# Substitutions in a minibinder against a PqqD family protein

The target is a PqqD family protein from Xanthomonadaceae.

Target sequence: MTVTTQSVTLASKVVASDDVLMQAVGDEVVLLDLASERYFGLDPVGTRIWELLPEREDLAAIHLALCDEFAAEPSRIEQDLLSLVQTLSEAGLVKVA

Starting binder sequence: QSLFERFLEKAAKKFRELAENAKSPNVRRLAREALEKVEKGENNRKIAAIFALIEGKSEEKQDKILRKGLEYVDGKISRKEFLKFIKRQ

All structures and binding outcomes here come from computation, not measurement.

## 1. R45V/R79D

R45V/R79D appears highly detrimental to predicted binding. In the parent, here the starting design, binder R45 and R79 hydrogen-bond to the target backbone at E37 and A35, respectively. Valine and aspartate cannot donate those side-chain bonds, which may matter. However, the variant cannot be placed reliably on the target, and neither substitution can be blamed alone.

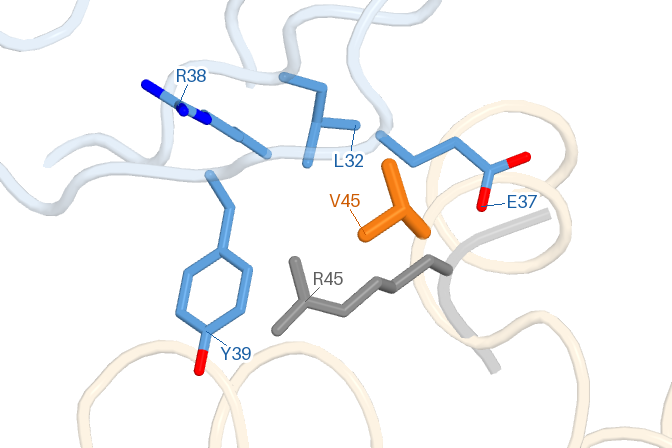
R45V, with the old side chain in gray, the new in orange, and target L32, E37, R38 and Y39 in blue. Only one of the repeated predictions is pictured each time, with dashes for its possible hydrogen bonds; the text counts only contacts that most of the models share.

## 2. R79M

The R79M change seems to hurt modelled binding. Methionine stays against target A35 but loses the hydrogen bond to its backbone and the contact with target E37. This acidic neighborhood probably prefers a positively charged hydrogen-bond donor, and R79 stays.

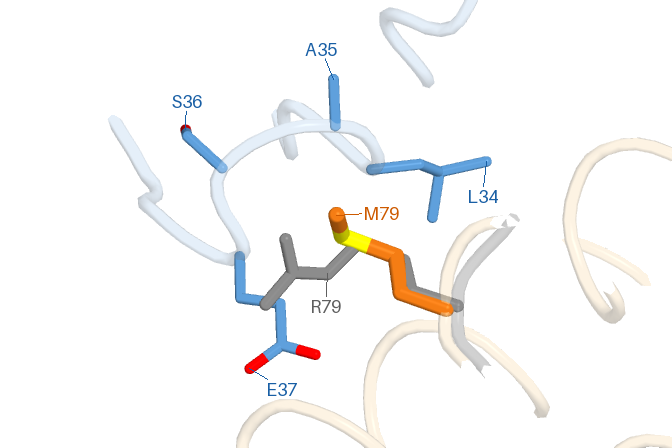
R79M beside target L34, A35, S36 and E37.

## 3. K10F/E55S

Predicted binding strength for K10F/E55S seems level with the parent. Binder position 10 exchanges a hydrogen bond to the target A24 backbone for packing against target V25 and G26. Binder S55 hydrogen-bonds to target Q23, which the glutamate only rested against. Gains and losses may cancel, and neither substitution is kept.

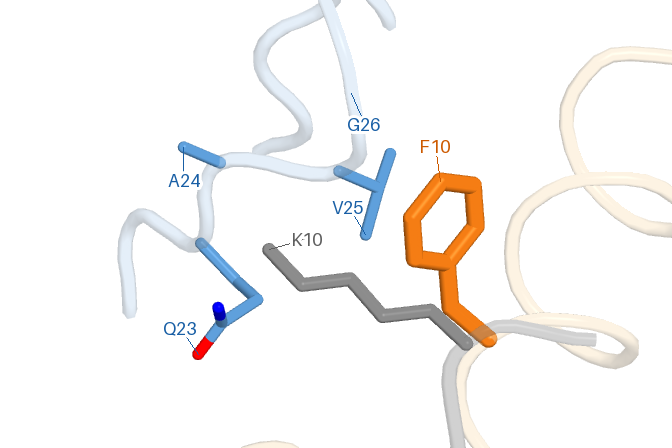
K10F near target Q23, A24, V25 and G26.

## 4. R6K

R6K appears detrimental to computed binding. The arginine forms a salt bridge with target E28, whereas lysine lies against target V25 instead. Positive charge alone seems insufficient, perhaps because the bridge needs arginine's longer reach and broad guanidinium group. The parent keeps R6.

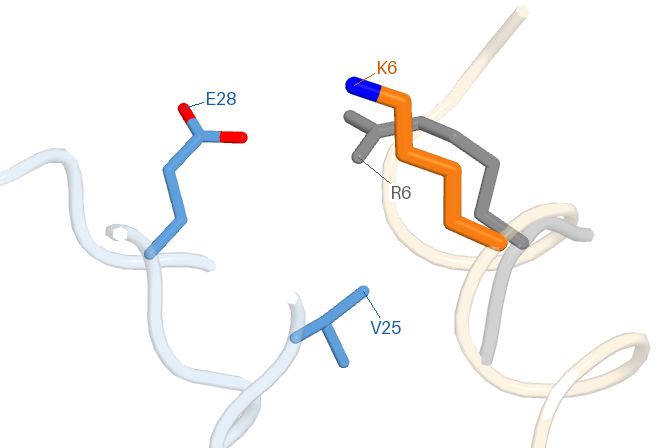
R6K with target V25 and E28.

## 5. A52T

The A52T change seems to do nothing for predicted binding. Threonine retains alanine's contact with target L21 and loses the one with target Q23. A small branched side chain apparently fits but offers no advantage, so alanine remains.

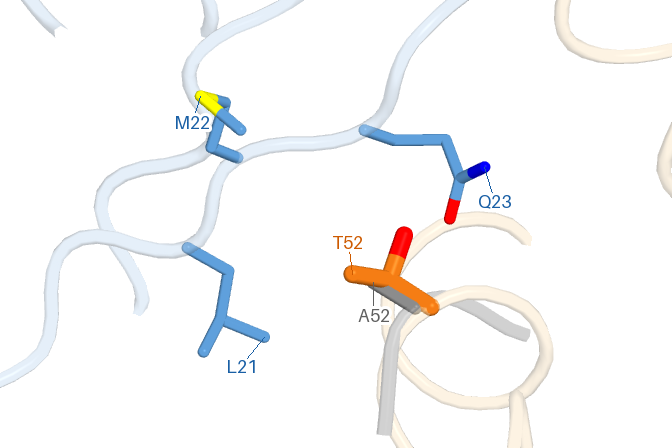
A52T next to target L21, M22 and Q23.

## 6. L83I

Modelled affinity for L83I seems about equal to the parent's. Both isomers lean on target L34, suggesting that this hydrophobic contact is indifferent to where the side chain branches. The parent is unchanged.

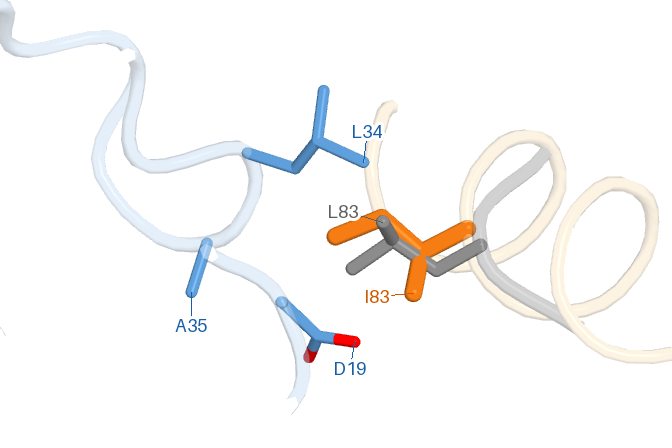
L83I alongside target D19, L34 and A35.

## 7. F7L

F7L appears beneficial to predicted binding. Leucine keeps the ring's contacts with target Q23, V25 and V30 and also reaches target L32, while binder E55 gains a hydrogen bond to target Q23. The smaller side chain may fit this largely aliphatic strand surface better than a flat ring does. This variant becomes the parent.

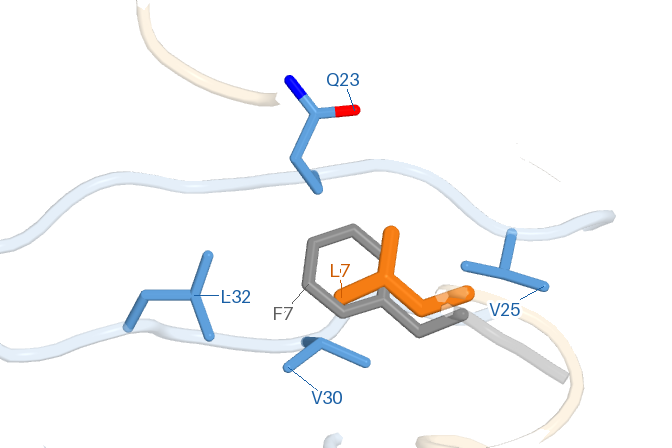
F7L among target Q23, V25, V30 and L32.

## 8. R45L

The R45L change seems to help computed binding. This binder loop position gives up its hydrogen bond to the target E37 backbone and instead nestles among target L32, L34, E37, R38 and Y39. Elsewhere, binder R79 gains a salt bridge with target D19, and binder K10 loses its bond to target A24. Broader nonpolar burial plausibly outweighs the lost hydrogen bonds. The parent now carries F7L/R45L.

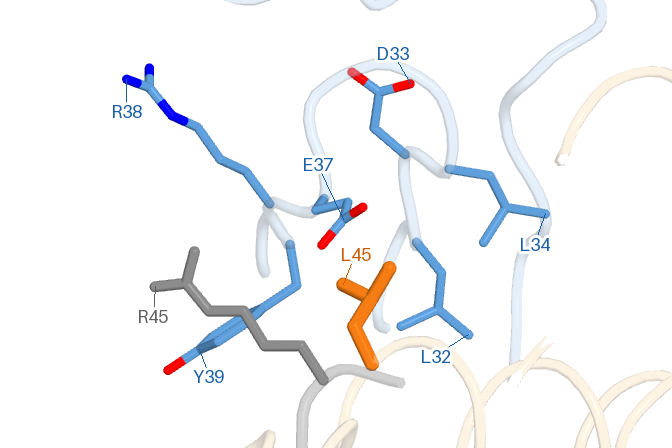
R45L with target L32, L34, E37, R38 and Y39.

## 9. K46G

Expected binding strength for K46G seems level with the parent. The lysine only grazes target E37, and glycine makes no lasting contact, so there is probably little to lose in this pose. Other contacts rearrange without net effect, and the substitution is dropped.

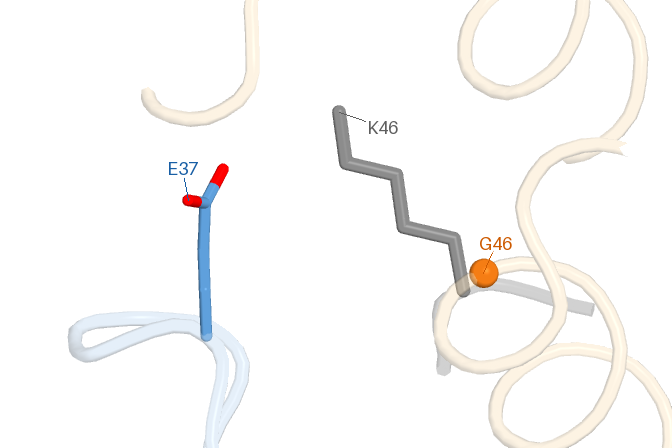
K46G near target E37.

## 10. L3W

L3W appears strongly detrimental to modelled binding. Leucine sits against target V25, E28 and V30. Tryptophan keeps V30 but otherwise lies over target Y39, F40 and G41, and binder F4 loses target L32. The bulky indole may disturb how the first helix seats. L3 stays.

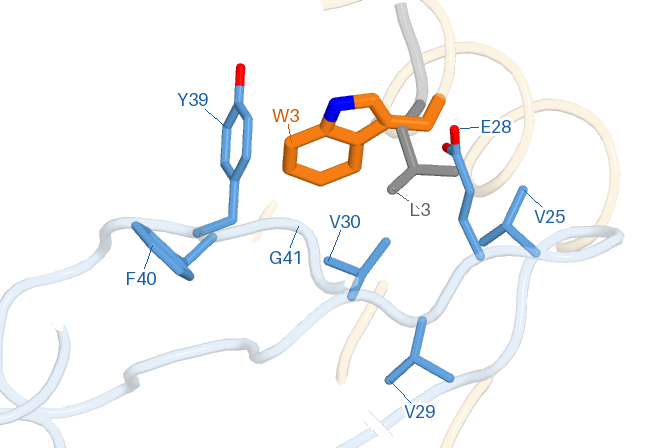
L3W amid target V25, E28, V30, Y39, F40 and G41.

## 11. L53M

The L53M change seems to leave predicted binding as it is. Methionine touches target L21 just as leucine does, so a flexible hydrophobe of similar size appears to serve equally well. Leucine is retained.

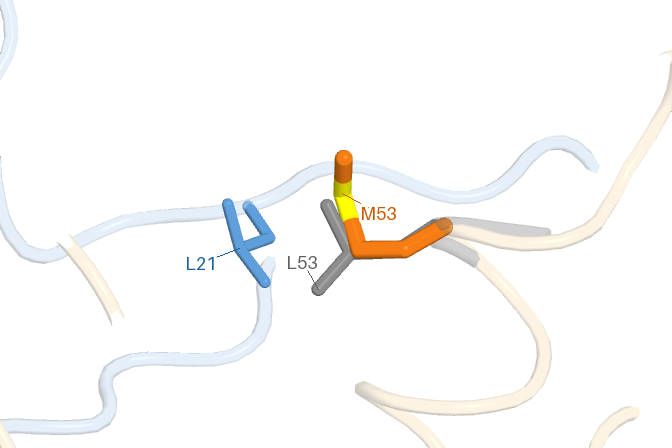
L53M beside target L21.

## 12. F4Y

Computed affinity for F4Y seems on a par with the parent's. Tyrosine preserves the aromatic contact with target Y39 but loses target L32, hinting that Y39 is the more important partner. The parent keeps F4.

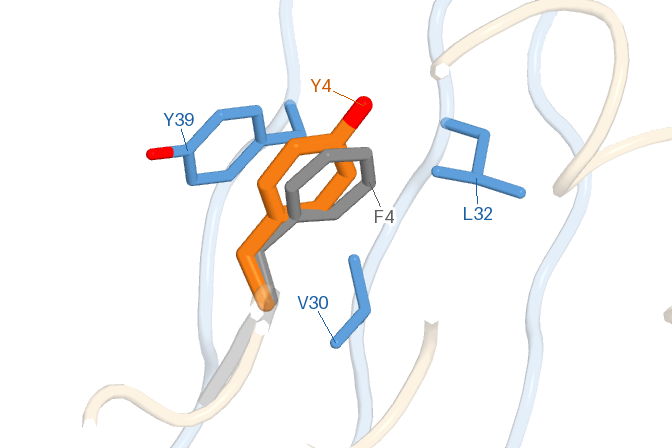
F4Y with target V30, L32 and Y39.

## 13. R79K

R79K appears inconsequential for predicted binding. Lysine gives up the salt bridge with target D19, but hydrogen-bonds to the target A35 backbone and meets target E37. Set beside methionine in step 2, this suggests that the site wants a cationic donor and accepts either one. R79 remains.

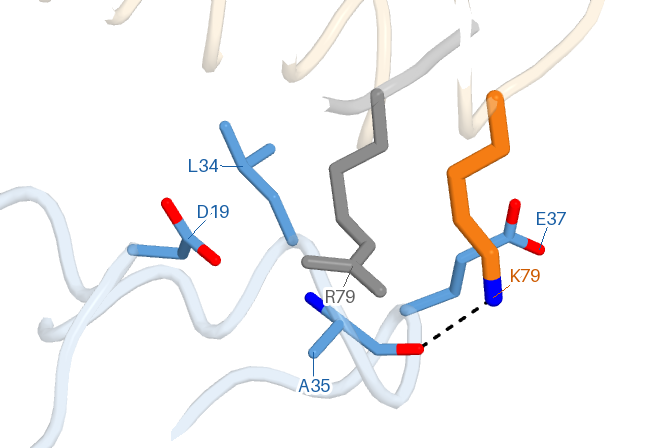
R79K near target D19, L34, A35 and E37.

## 14. A48P/L83A

The A48P/L83A change seems to hurt modelled binding. Proline touches target L32 as alanine did. Binder L83 rested on target D19 and L34, whereas A83 merely brushes D19, and binder L45 also loses target L32 and L34. Thinner hydrophobic cover is a plausible cause, though this step cannot separate the substitutions. The pair is not adopted.

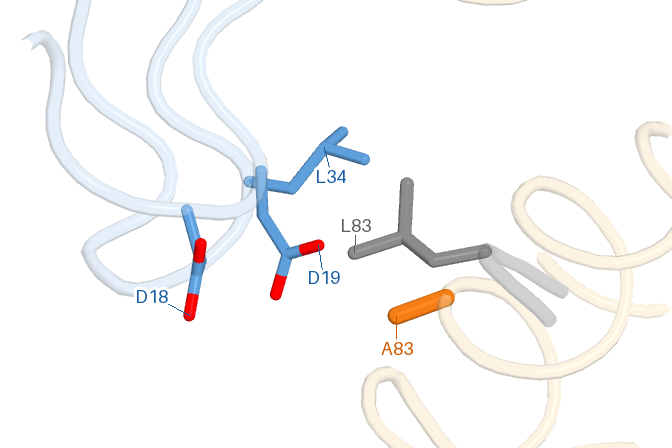
L83A next to target D18, D19 and L34.

## 15. F4D/A52F

Predicted binding strength for F4D/A52F seems far lower than for the parent. Aspartate puts a charge against target Y39 in place of a ring and loses target L32. Binder position 52 spreads from target Q23 onto L21, M22, V30 and L32 as well, while binder L3 slips off target V25 and E28. Desolvating the carboxylate, crowding by the new ring, or both could be responsible. The parent stands.

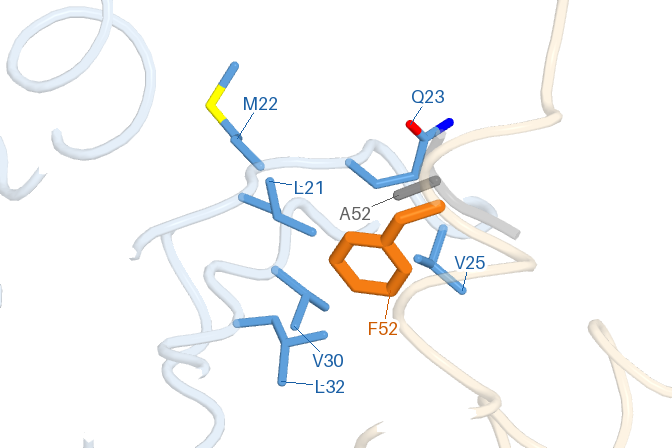
A52F among target L21, M22, Q23, V25, V30 and L32.

## 16. L45R/A48P

L45R/A48P appears beneficial to computed binding. The binder shifts on the target. The restored R45 again hydrogen-bonds to the target E37 backbone and makes a backbone hydrogen bond with target Y39. Binder position 48 moves from target L32 to Y39, which binder L3 and L7 now also contact.

This variant differs from the step 7 design only by A48P and outranks the design that replaced it, so proline seems favorable with R45 present. Its rigid ring, near the start of the third helix, may suit the shifted pose. Both substitutions enter the parent.

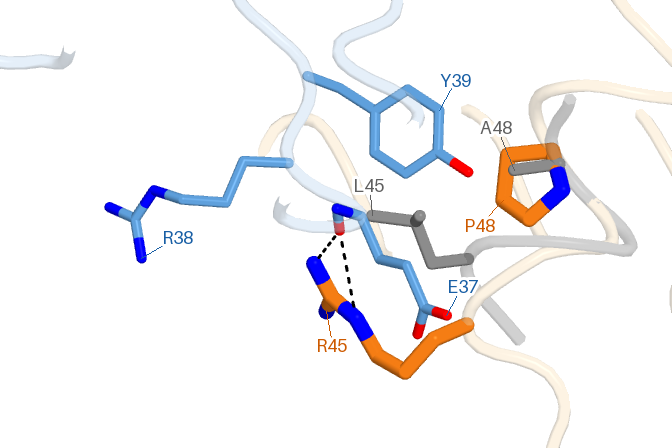
L45R/A48P with target E37, R38 and Y39, the old binder overlaid on the new pose.

## 17. A52E

The A52E change seems to hurt predicted binding severely. Alanine lies against target Q23 and L32 and makes a backbone hydrogen bond with Q23. Glutamate keeps only the Q23 packing, while binder A49 loses target Y39 and binder L53 loses target L21. A long, charged side chain probably prevents this helix from sitting close. A52 stays.

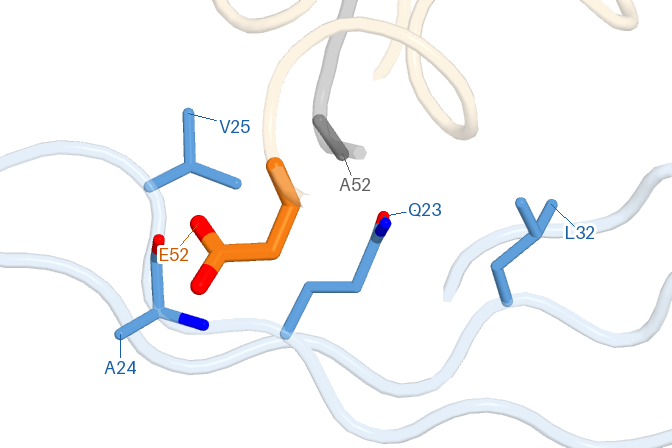
A52E beside target Q23, A24, V25 and L32.

## 18. Y72W

Modelled affinity for Y72W seems far below the parent's. Tyrosine only skims target L34, whereas tryptophan presses against target E37, and binder A49 loses its packing with target Y39. The larger ring may crowd the interface, but these contacts hardly explain so large a drop. Y72 is retained.

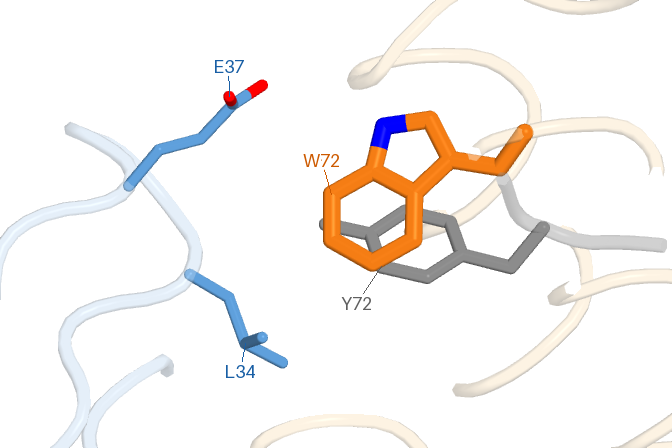
Y72W near target L34 and E37.

## What the target wants

The best design comes from step 16. It differs from the start by F7L/A48P and is predicted to bind far better, with a confidently modelled interface.

Final binder sequence: QSLFERLLEKAAKKFRELAENAKSPNVRRLAREALEKVEKGENNRKIPAIFALIEGKSEEKQDKILRKGLEYVDGKISRKEFLKFIKRQ

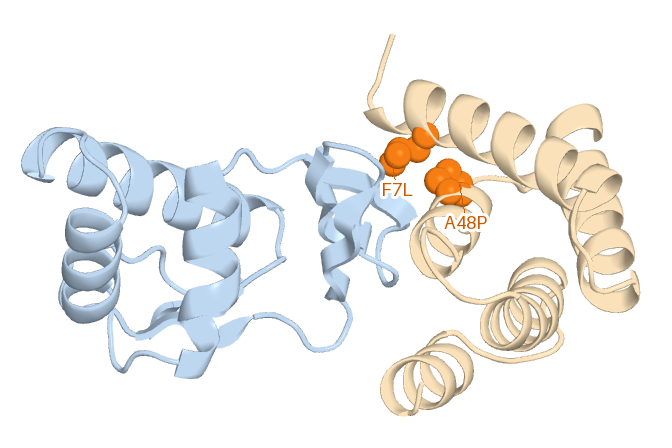
The final complex, with the target in pale blue, the binder in pale orange, and the side chains changed by F7L/A48P as orange spheres.

The predictions favor a binder that gathers nonpolar side chains around target Y39, here L3, F4, L7, P48 and A49. Leucine is preferred at binder positions 3 and 7, and either phenylalanine or tyrosine serves at 4. Binder position 52 does best small and uncharged, close to target Q23 and L32. Medium-sized hydrophobes at binder positions 53 and 83 cover target L21, L32 and L34.

Around this core, the predictions favor positive side chains facing the target's acids: arginine at binder position 6 for target E28, and arginine or lysine at 79 near target D19 and A35. Binder position 45 depends on context. Leucine beats arginine alongside A48, but arginine with P48 does better still.

The predictions disfavor tryptophan at binder position 3 or 72, glutamate at 52, lysine at 6 and methionine at 79. R45V/R79D, F4D/A52F and A48P/L83A are disfavored as pairs, which does not condemn each member. Most of these preferences come from before the pose shift and may not all carry over to it.